Substitutions in an antibody Fv against a duck Kazal-like protein

The target was a Kazal-like domain-containing protein from Anas, a genus of ducks. Its modelled binding site consisted of loop residues and one face of a helix.

Target sequence: EPDGAADQGTEANCGNYDLRKGCTKIFDPICGTDDVLYSNECLLCSQNLQRHTNVRIKYRGKCQNPSPRSNPAQN

Starting Fv: VH: QVQLVQSGAEVKKPGASVKVSCKVSGYTSDKYIRHWVRQAPGKGLEWMGGFPKYIGEIIYAQKFQGRVTMTEDTSTDTAYMELSSLRSEDTAVYYCATEHFYSDSDDGFAPWGQGTLVTVSS VL: QSVVTQPPSVSAAPGQKVTISCSGSSSNIGYFFVSWYQQLPGTAPKLLIYDNDKRQSGIPDRFSGSKSGTSATLGITGLQTGDEADYYCGTYDFTNYTDVFGGGTKLTVL

Here is the predicted structure of the unmutated complex.
């Protein structure tokens, strides 16, 4: 589990979502502090919950240096 | 109150192109995606792609990439789907549909156009 | 072979209840809302259920939806002969960045 204390970024507003019901598919991209592209903030929140991680918002928009896991174009 | 009215049936030969229109009546300025879905005779619904008005980036199903073009003309409130290099397996009813987004909801595909039969035969 | 699967057919007598399943994975139903559509013969699909369990305006309450894990269910009680139709679930697939429909279920009311 990454050490979130050293990472810069903004805490996502996960309380805005009912993660038990699911996320919308709206494309409103977030680059996480793990350099993974999330299609929207809800998905970042949902993945944190499911994987017990603490990824924060690095910046809004598509990642400039995306992780190979989340961007097929980097394979 | 939004209604989608599609162009009439078409008969095409293999190798030709078809352009189906979908006229929107009733005003919408909300976030939405204009979807195109087809259905071959006796088969299920097949999503072809969508035109999300709020980001301007069109998403096509991989199967149709390179053969399909989706456009919208705001001056006439008309959406178009053009499918090229037609084959007999492209015979289907082609539907346009709208999906609106309100806050944290995916409202599903509603309304739908009435469908446009495209028959591809030699 | 849809990434989301439905039984090809179900049947029941008038007045009875049926359920129609929609089975997917974590890349679709696990993250995203599910919608359900009714298609009467010769007509366009009609939205029944969105956001897993919410009925579209004008849909009677004998139609219901639910989602659990990577599966969703459409329930229809008090079956009527007019309910005889094809039913489709729809969702989004994150792996392919596409909307997907289940293969459809033909409901026969006997």
């Amino acid at each position: 589990e990454p050490d979130g204390a050293a990472d810069q970024g903004t805490e996502a507003n996960c309380g805005n979502y009912d993660l038990r019901k699911g996320c919308t598919k709206i494309f409103d991209p977030i680059c996480g502090t793990d350099d993974v592209l999330y299609s929207n903030e809800c998905l970042l929140c949902s993945q944190n919950l499911q994987r017990h991680t603490n990824v924060r918002i690095k910046y809004r928009g598509k990642c400039q240096n995306p992780s190979p896991r989340s961007n097929p174009a980097q394979n | 109150q939004v209604q989608l009215v599609q162009s009439g049936a078409e008969v095409k030969k293999p190798g030709a192109s078809v352009k189906v229109s979908c006229k929107v009546s009733g005003y919408t300025s909300d976030k939405y995606i204009r979807h195109w879905v087809r259905q071959a005779p006796g088969k299920g619904l097949e999503w072809m792609g969508g035109f999300p008005k709020y980001i301007g980036e069109i998403i096509y199903a991989q199967k149709f990439q390179g053969r399909v073009t989706m456009t919208e003309d705001t001056s006439t409130d008309t959406a178009y789907m053009e499918l090229s290099s037609l084959r007999s397996e492209d015979t289907a009813v082609y539907y346009c549909a709208t999906e609106h987004f309100y806050s944290d909801s995916d409202d599903g595909f509603a309304p739908w156009g009435q469908g446009t039969l495209v028959t591809v035969s030699s | 072979q849809s990434v989301v699967t439905q039984p090809p057919s179900v049947s029941a007598a008038p007045g009875q209840k049926v359920t129609i399943s929609c089975s997917g994975s974590s890349s679709n139903i696990g993250y995203f809302f599910v919608s359900w559509y009714q298609q009467l013969p010769g007509t366009a699909p009609k939205l029944l259920i969105y956001d897993n369990d919410k009925r579209q305006s004008g849909i009677p309450d004998r139609f219901s939806g639910s989602k659990s894990g990577t599966s969703a269910t459409l329930g229809i009680t008090g079956l009527q002969t007019g309910d005889e139709a094809d039913y489709y679930c729809g969702t989004y697939d994150f792996t392919n960045y596409t909307d997907v429909f289940g293969g459809g279920t033909k409901l026969t009311v006997l």

Every structure and binding outcome here is a computed prediction, not a measurement. Numbering is sequential along each chain. Binder residues are marked VH or VL, and unmarked residues belong to the target.

In the starting model, target K25 formed salt bridges with VH E99 and VL D99 and lay against VH F101, VL F32 and VL Y92, while VH D106 hydrogen-bonded to its backbone. CDR-L1 covered K21 through K25 and reached the helix at L43, S46 and Q50. CDR-H2 met I26, F27 and K62.

The first variant combined G to A at VL position 30, which grazed Q50, with D to L at VL position 99, a salt-bridge partner of K25. Predicted affinity fell sharply, and no reliable pose emerged. Leaving the enclosed lysine short of a countercharge was a plausible cause, although the alanine may have contributed.

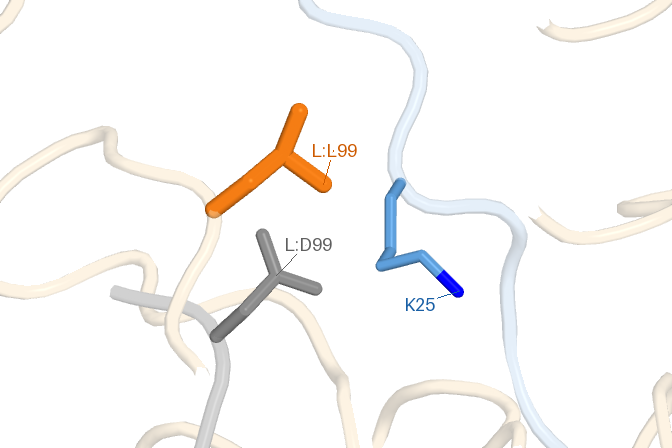
D to L at VL position 99 beside target K25, with the old side chain gray, the new one orange and the target blue. Only one of the repeated predictions is pictured each time, with dashes for its possible hydrogen bonds; the description keeps to bonds found in a majority of the models.

Again from the starting design, F to W at VL position 32 replaced a ring that rested against T24, K25 and L43. This variant was predicted to bind far more weakly and could not be placed with confidence. The larger indole probably did not fit between the target's loop and helix.

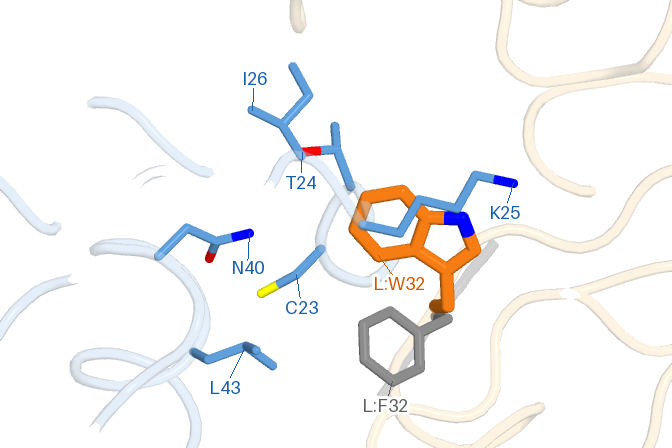
F to W at VL position 32, laid onto the earlier pose, with target C23, T24, K25, I26, N40 and L43.

Y to T at VH position 102 changed a CDR-H3 residue with no consistent target contact. The modelled interface improved, and this became the running best. The threonine only brushed T24, but VH D106 gained packing against K25 as VH F101 lost it. The benefit may therefore have come from a small rearrangement of the loop.

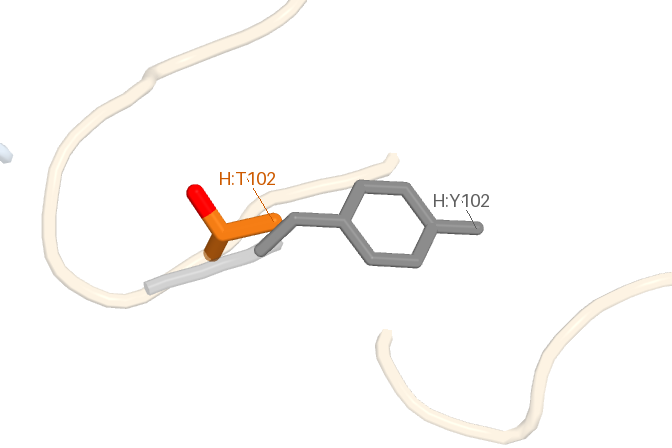
Y to T at VH position 102, with no target residue close enough to draw.

Next came D to S at VL position 53, a CDR-L2 residue that made no steady contact. Predicted affinity was lower, so the aspartate stayed. Serine did not engage the target either, and the contacts left the loss unexplained.

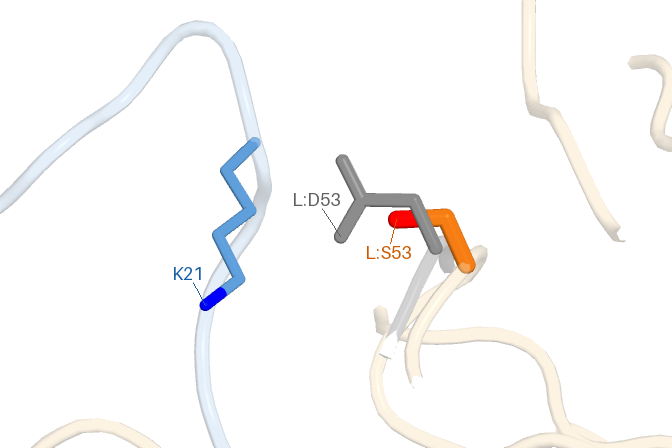
D to S at VL position 53, with target K21.

F to Y at VH position 109 was paired with D to S at VL position 99. The phenylalanine had lightly touched K25, while the aspartate packed against it and formed a salt bridge. The modelled interface deteriorated greatly. Neither new residue held a target contact, and gains from VH F101 on K25 and VH T102 on T24 did not compensate. Both variants lacking VL D99 had now fared badly, suggesting that its charge mattered, though neither changed it alone.

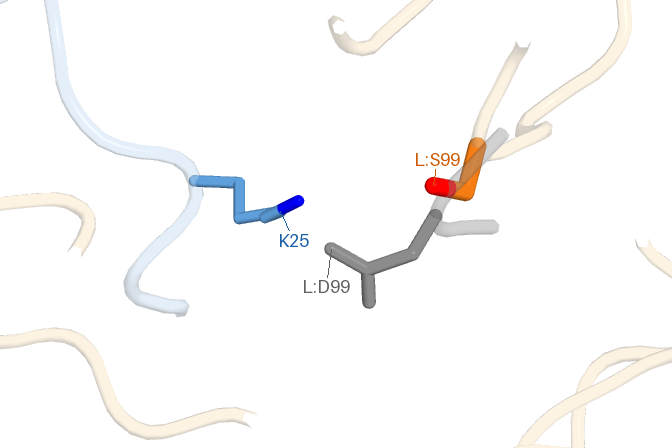
D to S at VL position 99, with target K25.

Another variant carried F to K at VL position 32, Y to W at VL position 92 and F to Q at VL position 94. The first ring had contacted T24, K25 and L43, the second K25, and the third L43, P72 and A73. Predicted affinity dropped steeply, with no dependable pose. Added positive charge near K25, crowding by tryptophan and lost hydrophobic cover on L43 were all possible causes.

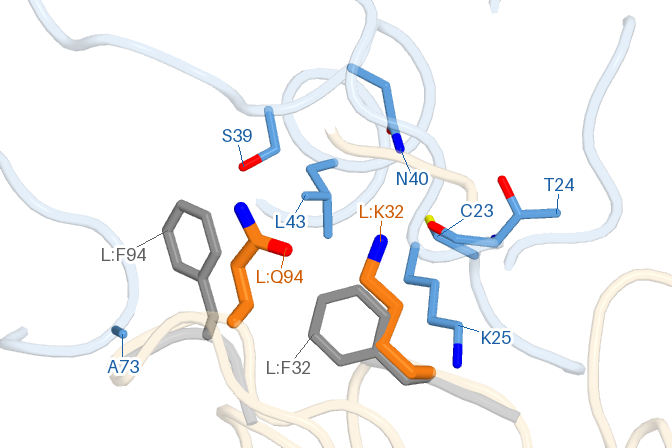
F to K at VL position 32 and F to Q at VL position 94, laid onto the earlier pose, with target residues including T24, K25, L43 and A73.

T to N at VH position 102 and D to H at VH position 104, both in glancing contact with T24, accompanied Y to E at VL position 92, which lay against K25. Binding was predicted to be much weaker, and the pose was uncertain. An acid near lysine might seem attractive, but K25 already had acidic partners and may have needed the ring along its hydrocarbon stem. The VH substitutions could also have been responsible.

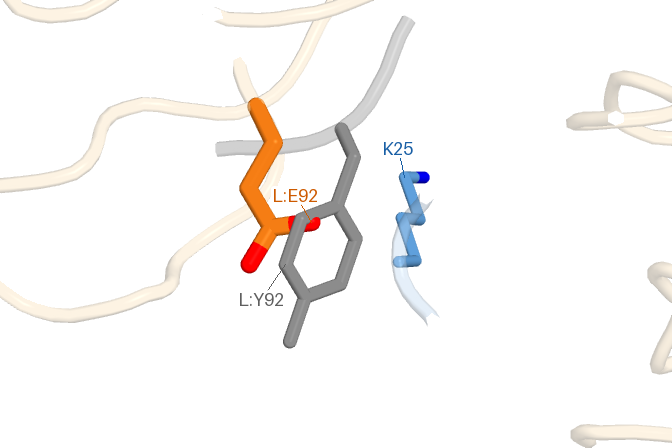
Y to E at VL position 92, with target K25.

F to L at VH position 101 was tried with F to L at VL position 33. The former had packed against I26, the latter along K21, G22, C23 and T24. This variant was predicted to bind more tightly and became the running best. VL L33 kept the same contacts, while VH L101 lay against K25 instead of I26. Leucine apparently sufficed to cover this loop, but neither substitution could be credited separately.

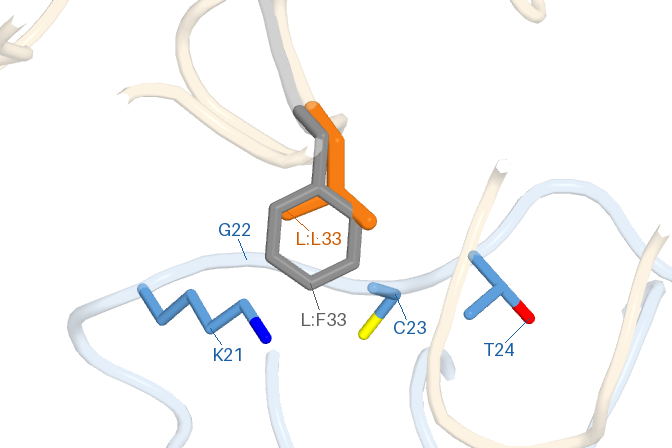
F to L at VL position 33, with target K21, G22, C23 and T24.

The next variant joined D to P at VH position 106, G to E at VL position 30 and F to Y at VL position 94. The aspartate had packed against T24 and K25 and bonded to the K25 backbone. The glycine had skimmed Q50, and the phenylalanine lay on P72 and A73 in this model. Predicted affinity fell a long way. The pose shifted, with the proline disengaged, the glutamate just reaching L19 and R20, and the tyrosine on L43 and Q47. VL S26 gained a hydrogen bond to Q50, but VH Y54, VL Y31 and VL F32 lost packing on I26, L43 and T24, respectively. Proline's side chain cannot hydrogen-bond, which may have helped unseat the target loop.

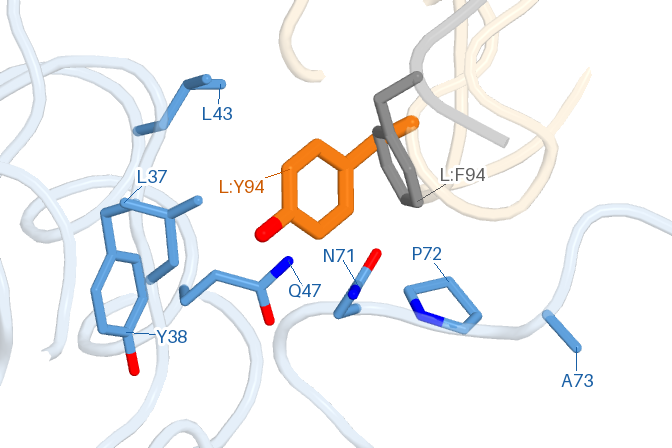
F to Y at VL position 94, with target residues including L43, Q47, P72 and A73.

Y to Q at VL position 31 came with K to Q at VL position 54 and T to I at VL position 95. The tyrosine had made a backbone hydrogen bond with C23 and covered L43, S46, Q47 and Q50. The lysine sat near K21, and the threonine had no regular contact. Predicted affinity rose, and all three were carried forward. VL Q31 kept the backbone bond and hydrogen-bonded to S46, Q47 and Q50, while the other new residues made no steady contact. A polar match to the helix and relief of repulsion from K21 were both reasonable explanations.

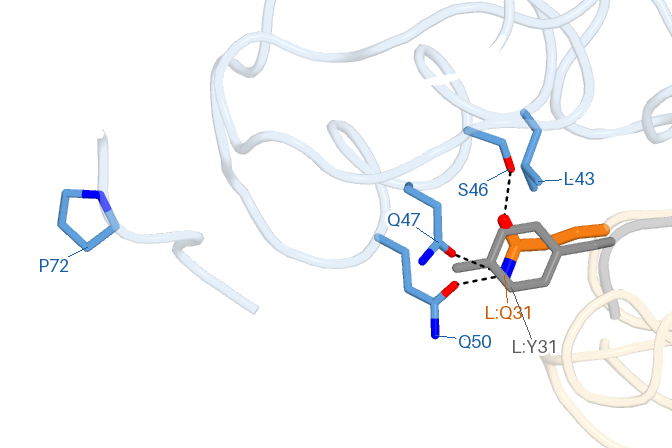
Y to Q at VL position 31, with target L43, S46, Q47, Q50 and P72.

G to R at VL position 30 replaced a glycine that by now had no persistent contact. The modelled interface deteriorated. Arginine only grazed G22 and Q50, although VH L101 gained packing on K25. Glycine may have allowed a CDR-L1 backbone shape that larger residues disfavored.

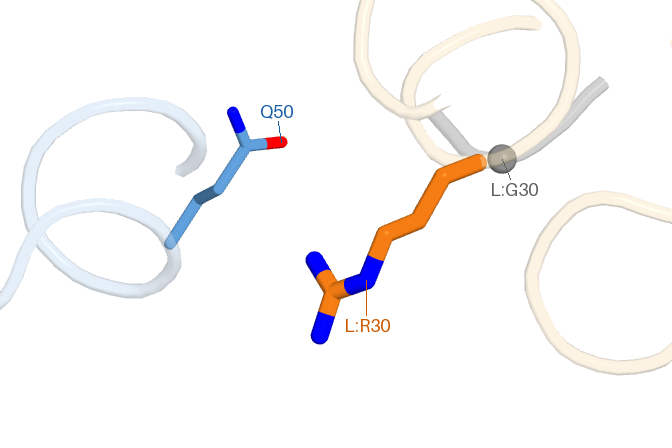
G to R at VL position 30, with target Q50.

S to Y at VH position 103 altered a residue in faint contact with T24. Predicted affinity was about the same, and the serine was retained. Tyrosine packed against I26 and D28 and hydrogen-bonded to D28. The cost of ordering the ring and stripping water from the acid may have offset those contacts.

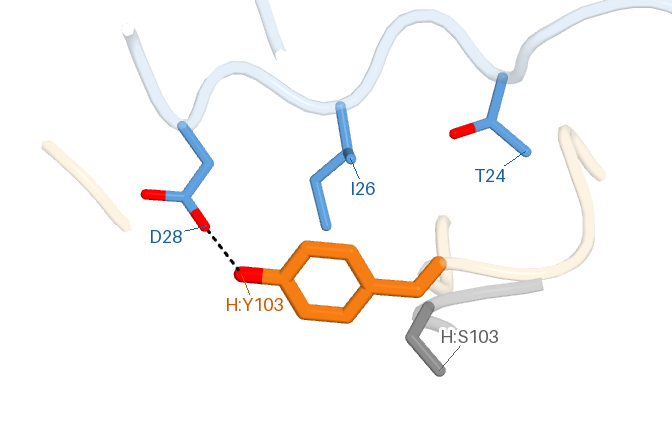
S to Y at VH position 103, with target T24, I26 and D28.

E to L at VH position 57 exchanged the salt-bridge partner of K62. The modelled interface held level, leaving the running best unchanged. Leucine settled against F27, so hydrophobic packing seemed to replace the ion pair at roughly equal value.

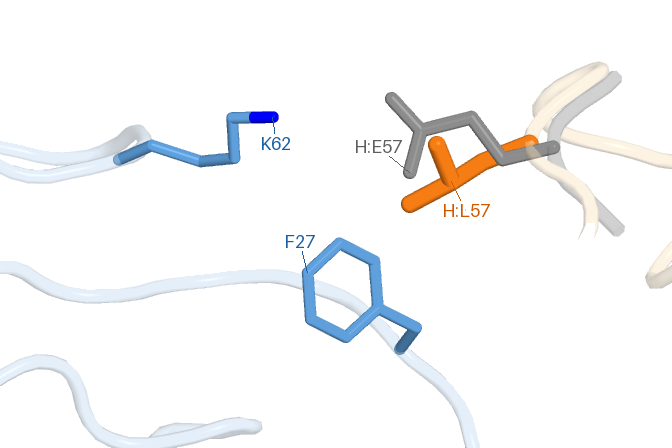
E to L at VH position 57, with target F27 and K62.

A VH variant combined I to T at position 55, L to F at position 101 and S to R at position 103. The isoleucine had rested on F27, the leucine now only brushed K25 and I26, and the serine skimmed T24. Predicted affinity scarcely moved, and none was kept. Threonine loosened the F27 contact, phenylalanine packed against I26, and arginine just reached N16 and T24. Elsewhere, VH I33 and VH E99 gained packing on K25, as did VL I95 on A73. Small gains and losses probably cancelled.

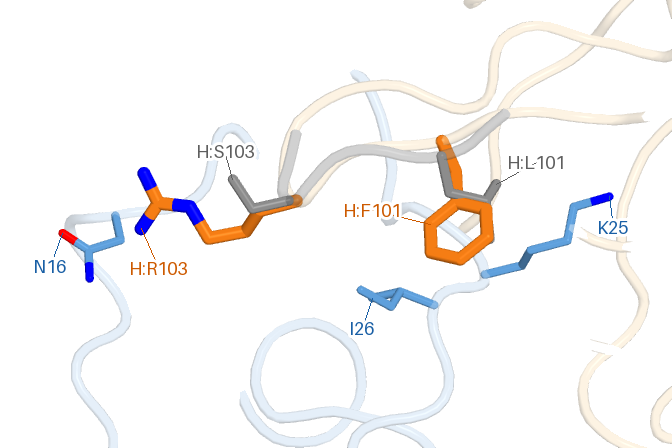
L to F at VH position 101 and S to R at VH position 103, with target N16, K25 and I26.

I to T at VH position 55, on F27, was then combined with Q to M at VL position 31 and L to I at VL position 33. The glutamine had bonded to C23 and the helix, and the leucine covered K21 through T24. This variant was predicted to bind more weakly. Threonine still packed against F27. Methionine kept the C23 bond but traded the helix hydrogen bonds for packing on L43 and Q47. Isoleucine gained a backbone bond to C23 while losing G22 and T24, and neighboring contacts shifted in both chains. A poorer CDR-L1 fit seemed likely, though no single cause was isolated.

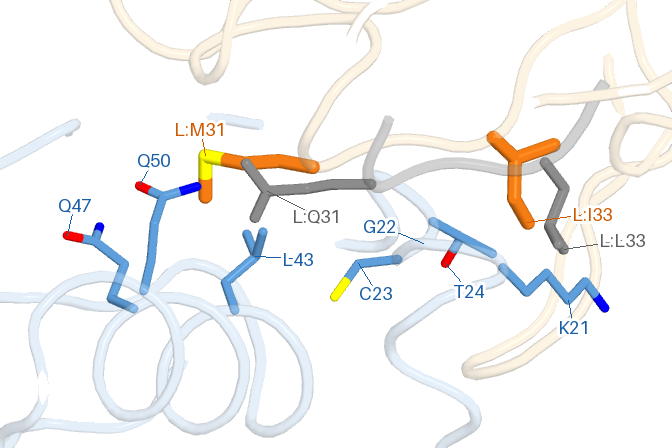
Q to M at VL position 31 and L to I at VL position 33, with target K21 through T24, L43, Q47 and Q50.

Q to A at VL position 31, the partner of C23, S46, Q47 and Q50, was paired with Y to F at VL position 97, which had no stable contact. Predicted affinity was essentially unchanged, and the running best stood. Alanine kept only the C23 backbone bond, and VH Y54 lost its packing on I26. However, VL F97 reached L37 and N71, and the VL G30 backbone bonded to Q50. Either these gains compensated, or the glutamine's side-chain bonds were worth less than they appeared.

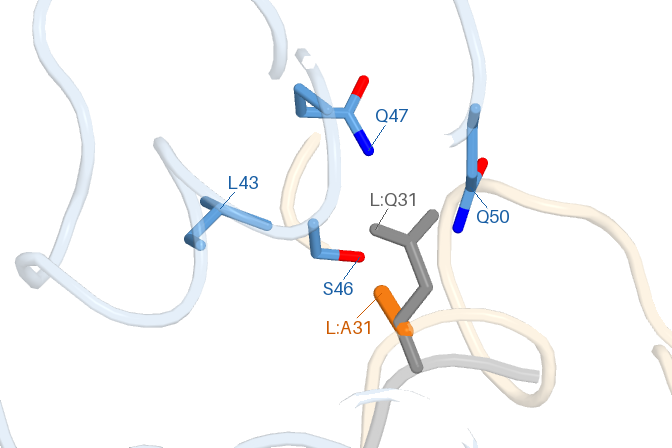
Q to A at VL position 31, with target L43, S46, Q47 and Q50.

Y to F at VL position 97 was also tried with G to R at VL position 30. Neither original residue steadily touched the target. Predicted affinity fell. The replacements made no steady contact either, so the interface offered no explanation, but the earlier loss with arginine alone pointed to VL position 30.

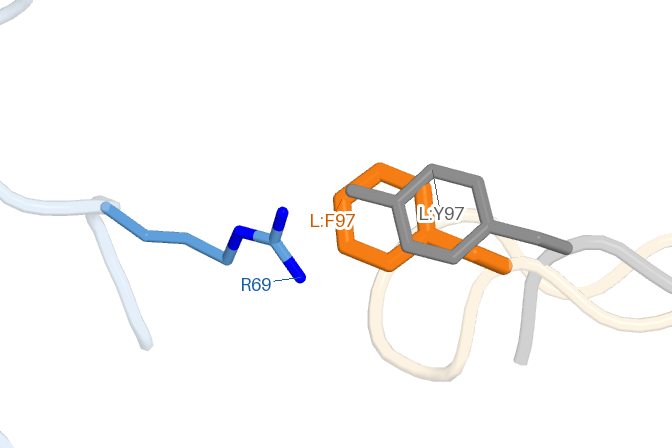
Y to F at VL position 97, with target R69.

S to Y at VH position 103, which grazed T24, was combined with Y to F at VL position 92, which lay against K25. The variant was predicted to bind about as tightly as the running best and was not adopted. VL F92 preserved the K25 packing, VH Y103 met I26, and VL Y97 gained contact with S39. The ring at VL position 92 thus appeared to matter more than its hydroxyl.

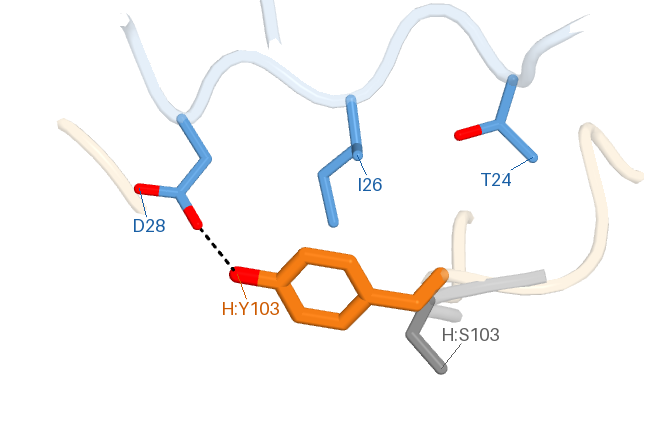
S to Y at VH position 103, with target T24, I26 and D28.

The best design overall carried Y to T at position 102 and F to L at position 101 in VH. In VL it carried Y to Q at position 31, F to L at position 33, K to Q at position 54 and T to I at position 95. Its predicted affinity was far higher than that of the starting design, and its interface was modelled with confidence.

Final Fv: VH: QVQLVQSGAEVKKPGASVKVSCKVSGYTSDKYIRHWVRQAPGKGLEWMGGFPKYIGEIIYAQKFQGRVTMTEDTSTDTAYMELSSLRSEDTAVYYCATEHLTSDSDDGFAPWGQGTLVTVSS VL: QSVVTQPPSVSAAPGQKVTISCSGSSSNIGQFLVSWYQQLPGTAPKLLIYDNDQRQSGIPDRFSGSKSGTSATLGITGLQTGDEADYYCGTYDFINYTDVFGGGTKLTVL

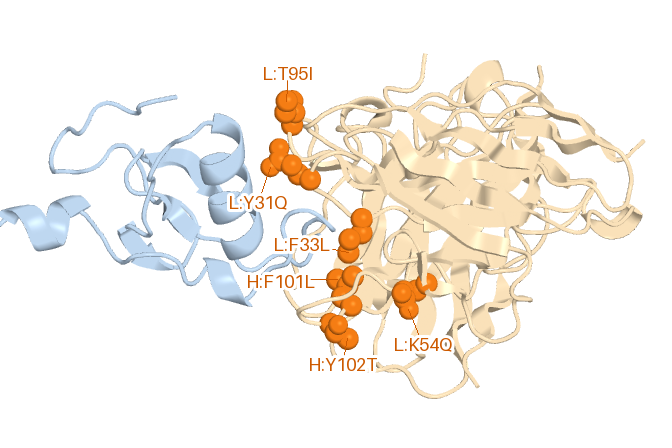
The whole final complex, with the target pale blue, the binder pale orange and side chains that differ from the start as orange spheres.

Taken together, the predictions favored a binder built around target K25, with acids at VH position 99 and VL position 99, phenylalanine at VL position 32, tyrosine or phenylalanine at VL position 92, and VH D106 holding the lysine's backbone. The rest of that loop was held by VL L33, by hydrogen bonds from VL N52 and VL K67 to the K21 backbone, and by VH Y54 and VH I55 on I26 and F27. At the helix, VL F94 covered L43 and VL Q31 supplied polar contacts, although alanine at VL position 31 was tolerated in one combination. Several of these positions were never varied, or never alone.

The predictions also favored threonine over tyrosine at VH position 102 and, less certainly, a neutral residue at VL position 54 near K21. VH positions 57 and 103 accepted different chemistry without gain. They argued against tryptophan at VL position 32, arginine at VL position 30 and serine at VL position 53, and against combinations that took the acids or the VL aromatic rings away from K25.